# Substitutions in a minibinder for a DUF3305 domain-containing protein

The target is a DUF3305 domain-containing protein from Thiotrichaceae.

Target sequence: MEQQTSFPVSVILEKRPSSSQWADAYWTVIGLIVGESEADDNATNNDSGMTLLHSQNDIEQYRYAGLSVTLYKDECESYYHNLMSPKPGCYVITDKEDSEQPIPFKVSMSFDEAHSYQEGGKEIFAVDIPNELYLWIEAYVLDNYFPEKKRKRKLNDWKKGGGNIRV

Starting binder sequence: RRRYYDDVEGSFSAENGGSEAEVYLSERDDYVYVYIIFKDSNGRVYYYYFRTPSELRDSAIDLAKDIIEDLLSR

All structures and binding outcomes described here are computed predictions, not measurements.

## Step 1: Y47F

Is the design a worse binder after Y47F than it is at the start?

Result: Yes, it is predicted to bind far worse. Binder Y47, on strand 4, pairs its backbone with target V34 and rests against target V34 and E132. Phenylalanine lacks only the hydroxyl, yet the variant cannot be placed reliably on the target. This suggests the hydroxyl matters, though the contacts do not show why. The starting design remains the current lead.

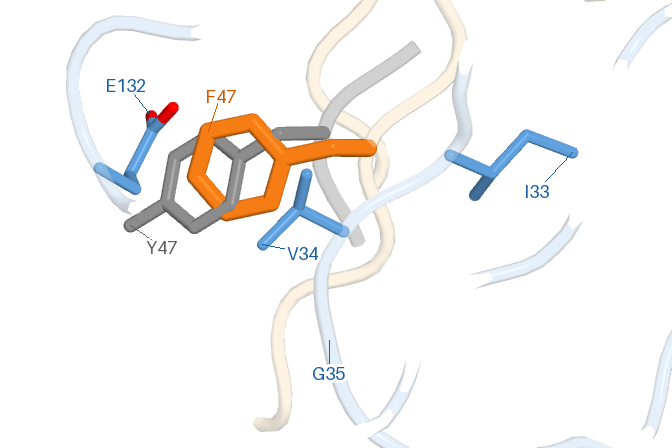
Y47F beside target I33, V34, G35 and E132, with the old side chain gray, the new one orange and target residues blue. The close-ups each come from a single predicted structure, whose polar contacts are dashed; the text goes by what most predictions agree on, which may be fewer bonds.

## Step 2: L56W

Does the L56W variant lose affinity for the target?

Result: Yes, predicted affinity falls sharply, so leucine stays. Binder L56 sits in a loop and only grazes target R16. With tryptophan, no dependable binding arrangement emerges. The large double ring may not fit here, even though the original contact is light.

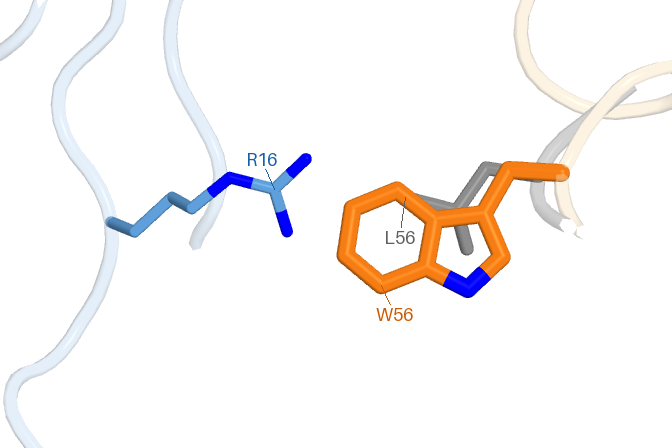
L56W beside target R16.

## Step 3: Y47K and Y49F

With Y47K and Y49F, is binding tightened or loosened?

Result: Greatly loosened, going by the prediction, and neither is kept. Along strand 4, binder Y47 meets target V34 and E132, while binder Y49 pairs with the backbone of target L32, hydrogen-bonds to target D128 and lies against target D128 and P130. Trading one ring for a flexible, charged chain and removing the other's hydroxyl leaves the binder's placement uncertain. The two effects cannot be separated.

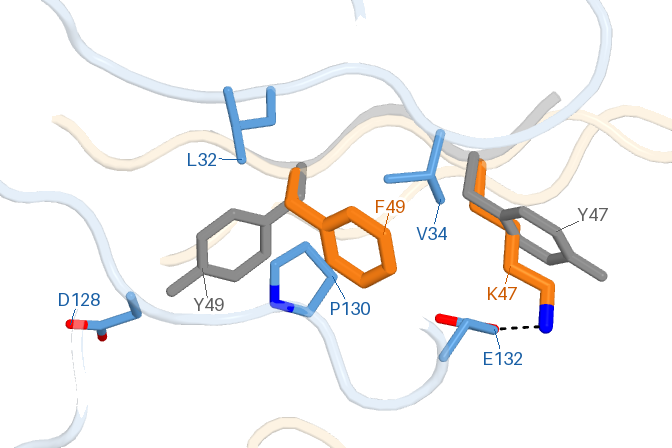
Y47K and Y49F with target L32, V34, D128, P130 and E132.

## Step 4: Y49N

Does Y49N make a worse binder than the current lead?

Result: No, it is predicted to bind far better and becomes the current lead. Binder N49 keeps the backbone bond to target L32 and the contact with target P130, but gives up target D128. Meanwhile, binder Y35 comes to rest on target E132. A smaller side chain may let the binder settle more comfortably, outweighing the lost hydrogen bond.

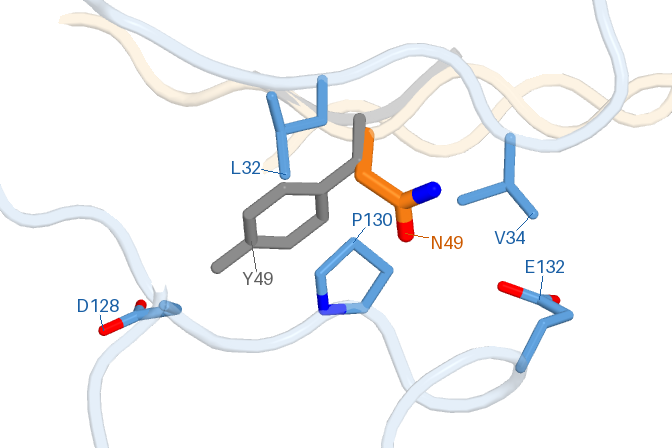
Y49N with target L32, V34, D128, P130 and E132.

## Step 5: T52F

Does the T52F variant lose affinity?

Result: Yes, the computed loss is large, and threonine is retained. Binder T52, on strand 4, has no lasting contact with the target, yet phenylalanine there leaves no convincing complex. Lost contacts cannot explain this. Perhaps the ring crowds the interface or disturbs the strand, a structure that threonine suits well.

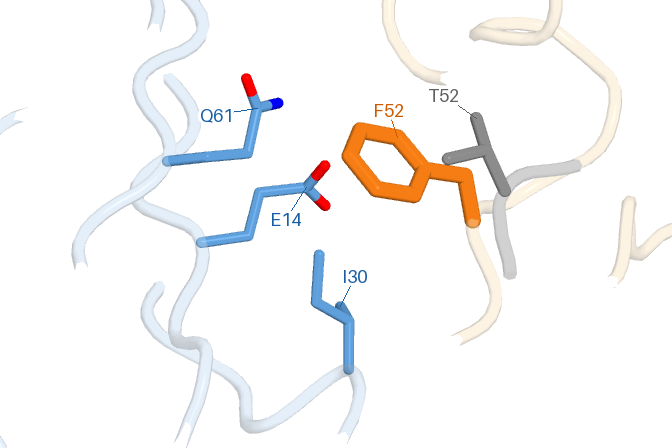
T52F near target E14, I30 and Q61.

## Step 6: L63A

Does L63A tighten or loosen binding?

Result: It loosens modelled binding greatly and is dropped. Binder L63 extends from helix 1 to lie against target H54 and Q61. With alanine, the binder finds no well-defined position. Alanine is comfortable in helices, so the likelier problem is that its methyl group cannot fill the space leucine occupies.

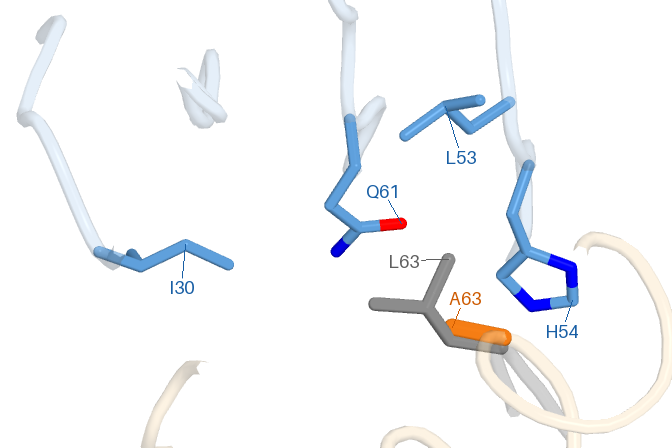
L63A with target I30, L53, H54 and Q61.

## Step 7: Y48W and D66Q

After Y48W and D66Q, is the binder worse than the current lead?

Result: Yes, it is expected to bind far worse, and both are set aside. Binder Y48, on strand 4, covers target I33, and binder D66, on helix 1, touches and hydrogen-bonds to target H54. The variant has no trustworthy bound structure. The larger ring could be responsible, as could the longer, uncharged glutamine, or both.

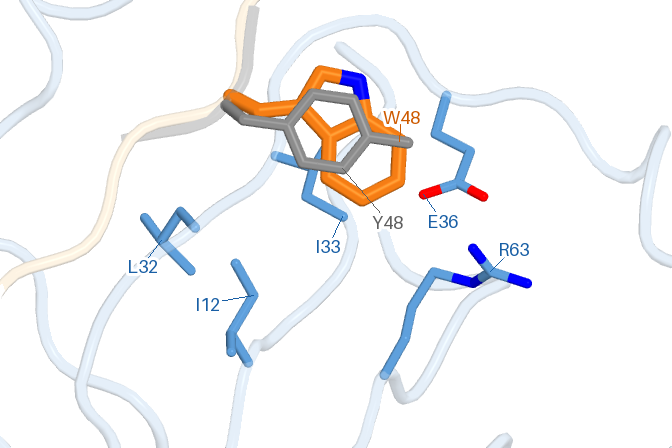
Y48W with target I12, L32, I33, E36 and R63.

## Step 8: Y48R

Does Y48R cost the binder affinity?

Result: Yes, much of its predicted affinity is lost, so tyrosine stays. The ring of binder Y48 offers target I33 a broad, mostly nonpolar face, and with arginine the binder no longer docks convincingly. A flexible, charged side chain is probably a poor partner for that isoleucine.

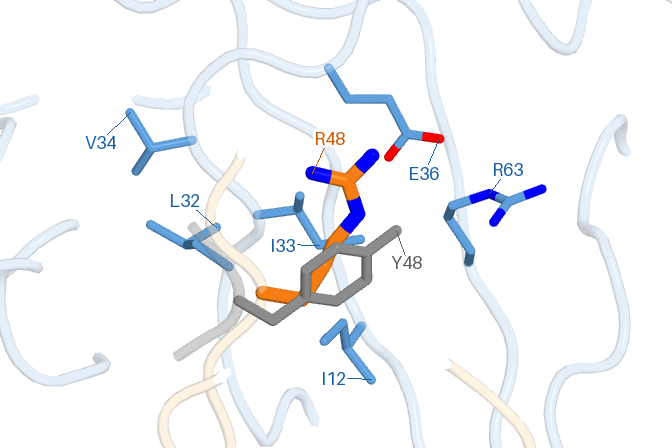
Y48R with target I12, L32, I33, V34, E36 and R63.

## Step 9: Y47M

With Y47M, is binding to the target tighter or looser?

Result: Much looser, as computed, and the current lead stands. Binder M47 keeps tyrosine's backbone bond to target V34 and still touches target V34 and E132. However, binder Y35 loses both its hydrogen bond and its packing with target E132. Tyrosine may help organize this neighboring interaction in a way that methionine cannot.

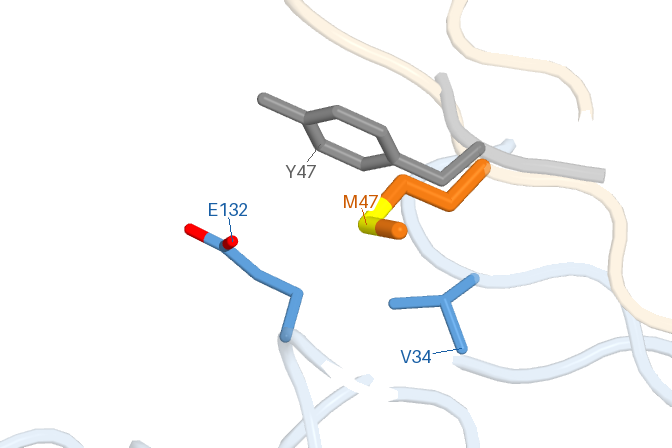
Y47M beside target V34 and E132.

## Step 10: R1G and S59N

Do R1G and S59N make a worse binder than the current lead?

Result: No, the variant is predicted to bind better, and both substitutions are carried forward. On helix 1, binder S59 hydrogen-bonds to target Q56, whereas the longer amide of asparagine bonds to both target Q56 and Q61. Binder L56 also gains contact with target I59. Binder position 1 makes no persistent contact before or after, so S59N is the more plausible cause, but it is not tested alone.

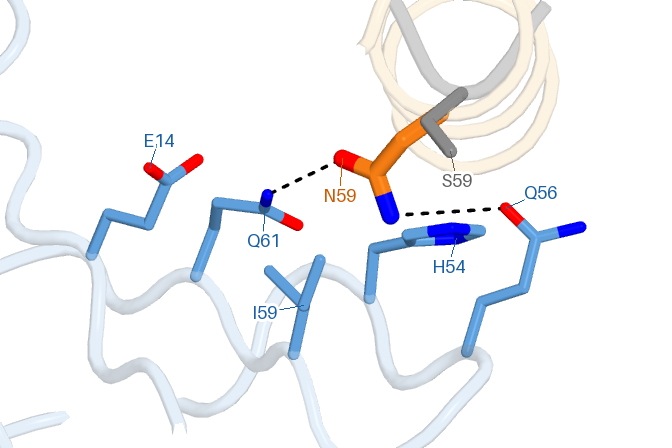
S59N with target E14, H54, Q56, I59 and Q61.

## Step 11: R44E

Does the R44E variant lose affinity for the target?

Result: No, predicted affinity is roughly preserved, and the current lead keeps its arginine. Binder R44, on strand 4, only brushes target S37 at this stage. Glutamate makes no regular contact, while binder Y47 gains packing against target V34. That the charge can be reversed suggests this position contributes little in this design.

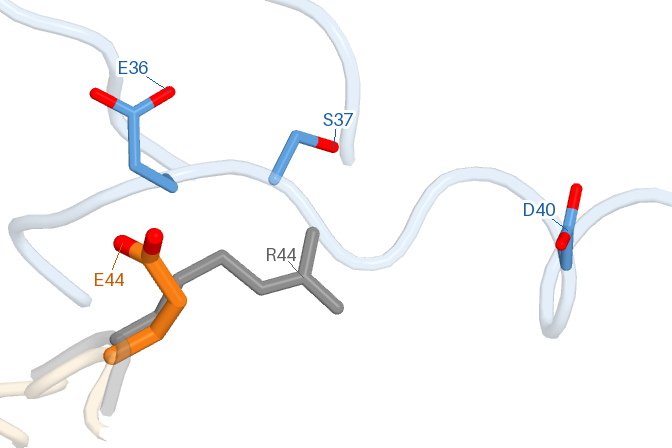
R44E near target E36, S37 and D40.

## Step 12: L56I

With L56I, is binding tightened or loosened?

Result: Seemingly neither, according to the prediction, so leucine remains. Binder L56 now rests on target R16 and I59, and isoleucine keeps only the latter contact. Elsewhere, binder E55 forms a salt bridge with target R16, and binder Y46 hydrogen-bonds to the backbone of target E36. The changes may balance, with the loop accepting a leucine-sized residue more readily than tryptophan.

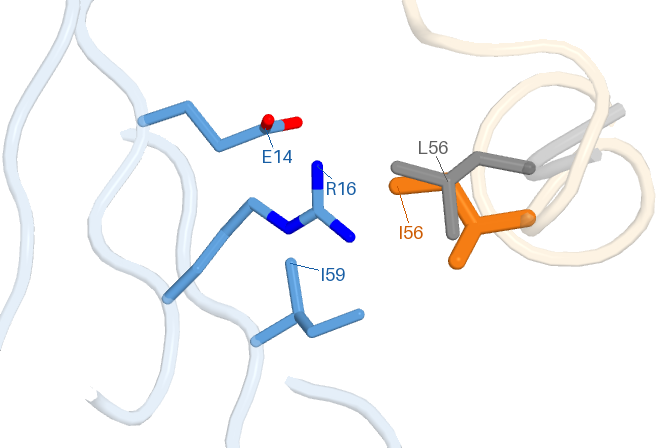
L56I with target E14, R16 and I59.

## Step 13: N49L

Is the binder worse after N49L than the current lead is?

Result: No, it is modelled to bind about the same, and asparagine is retained. Binder L49 preserves the backbone bond to target L32 and the contact with target P130, and also touches target D128. The hydrogen bond from binder Y35 to target E132 disappears, but so does a close approach between two positive charges, binder R74 and target R63. Since a polar and a nonpolar residue do similarly well, size may matter more than polarity here.

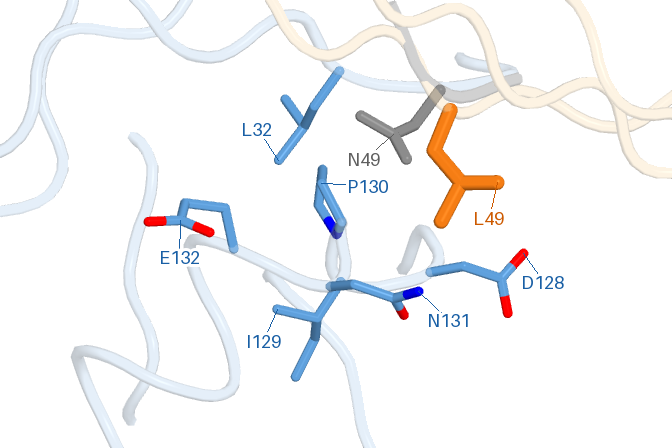
N49L with target L32, D128, I129, P130, N131 and E132.

## Step 14: Y33M and F50E

Does the variant with Y33M and F50E lose affinity?

Result: Yes, computed affinity drops steeply, and neither is adopted. Binder Y33, on strand 3, just reaches target D128, while binder F50, on strand 4, sits against target I12 and I30. The variant has no clear binding mode. Putting a negative charge against these isoleucines is the likelier cause, although a contribution from Y33M cannot be excluded.

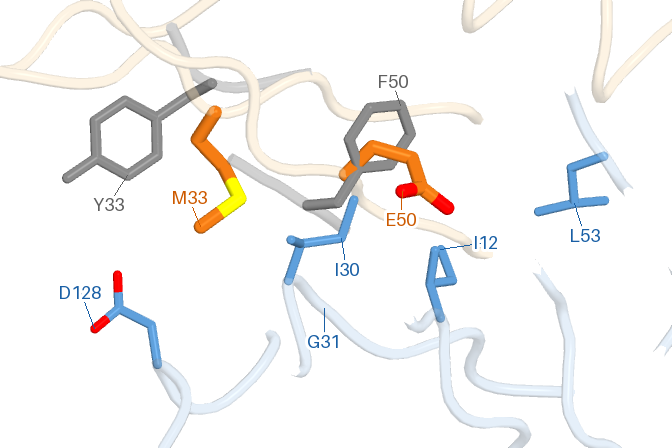
Y33M and F50E with target I12, I30, G31, L53 and D128.

## Step 15: R44Y and Y47F

Do R44Y and Y47F tighten or loosen binding?

Result: They loosen predicted binding by a wide margin, leaving the current lead unchanged. Binder position 44 loses its faint contact with target S37. Binder F47 still touches target E132 but lacks the backbone bond to target V34. The whole binder shifts, its Y35 no longer hydrogen-bonding to target E132 and its L56 leaving target I59. Y47F is the natural suspect after step 1, though R44Y may contribute.

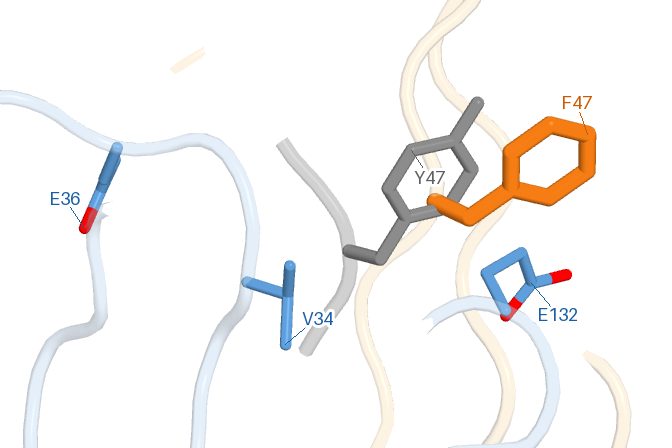
Y47F beside target V34, E36 and E132.

## Step 16: N59L

Does N59L leave the binder worse than the current lead?

Result: Yes, it is expected to bind far worse, so asparagine stays. Binder N59 hydrogen-bonds to target Q56 and Q61, which a leucine side chain cannot do, and the variant's position on the target becomes doubtful. The same exchange is tolerated at binder position 49, but here polarity appears to matter.

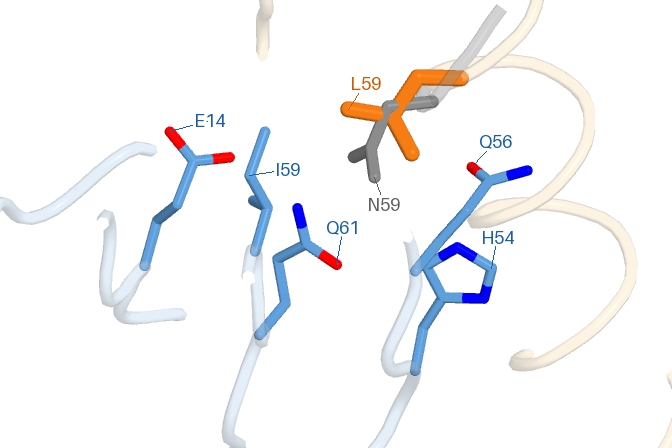
N59L with target E14, H54, Q56, I59 and Q61.

## Step 17: Y46L

Does the Y46L variant lose affinity for the target?

Result: No, it gains predicted affinity and becomes the current lead. Binder Y46, on strand 4, rests only on target G35, whereas leucine contacts target I33, G35, E36 and S37. The compact, branched side chain seems to fit better than a flat ring where the target's strand runs into a loop.

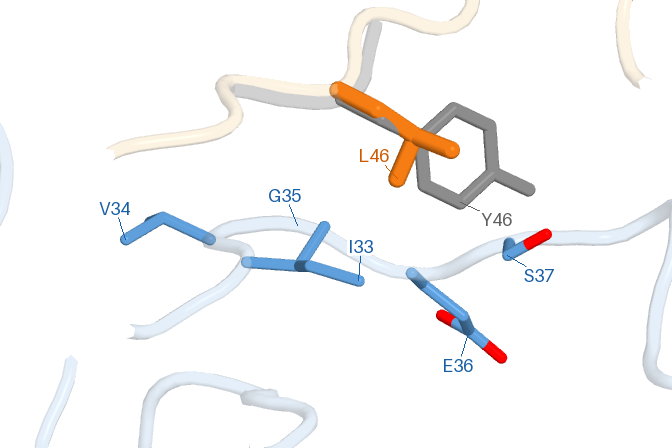
Y46L with target I33, V34, G35, E36 and S37.

## The design with R1G, Y46L, Y49N and S59N

The best design overall carries these four substitutions and is predicted to bind far better than the starting one, with a confidently modelled interface.

Final sequence: GRRYYDDVEGSFSAENGGSEAEVYLSERDDYVYVYIIFKDSNGRVLYYNFRTPSELRDNAIDLAKDIIEDLLSR

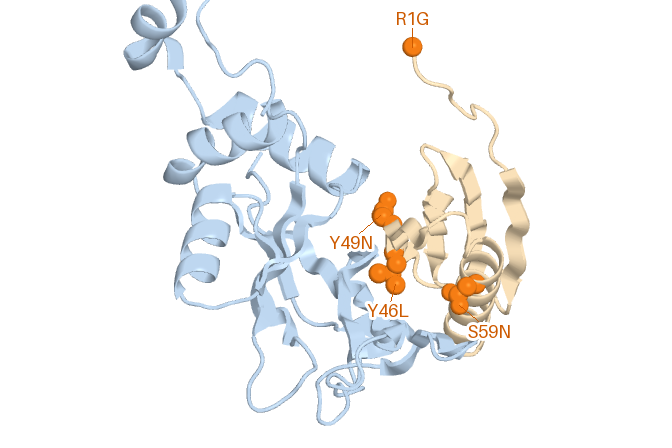
The whole final complex, with the target pale blue, the binder pale orange and side chains that differ from the start as orange spheres.

## What this target wants from a binder

The predictions favor a binder strand that pairs with the target's backbone, joining binder positions 47, 49 and 51 to target V34, L32 and I30. Along that strand they prefer leucine to tyrosine at 46, tyrosine at 47 beside target E132, and a medium-sized residue such as asparagine or leucine at 49. The best design also keeps binder Y48 and F50 against target I33, I12 and I30. Binder R51 forms a salt bridge with target D128 and binder Y35 hydrogen-bonds to target E132, though neither is varied.

On the binder's helix, the predictions favor a hydrogen-bonding residue at 59, with asparagine reaching target Q56 and Q61, and leucine's bulk at 63 against target L53, H54 and Q61. Binder D62 and D66 add hydrogen bonds to target Q56 and H54, but their individual value is untested.

In the binder, the predictions argue against replacing Y47, even with phenylalanine, and against large rings at 49, 52 or 56, alanine at 63 and leucine at 59. Charged side chains facing the target's isoleucines also look unfavorable, as with arginine at binder position 48 and probably glutamate at 50.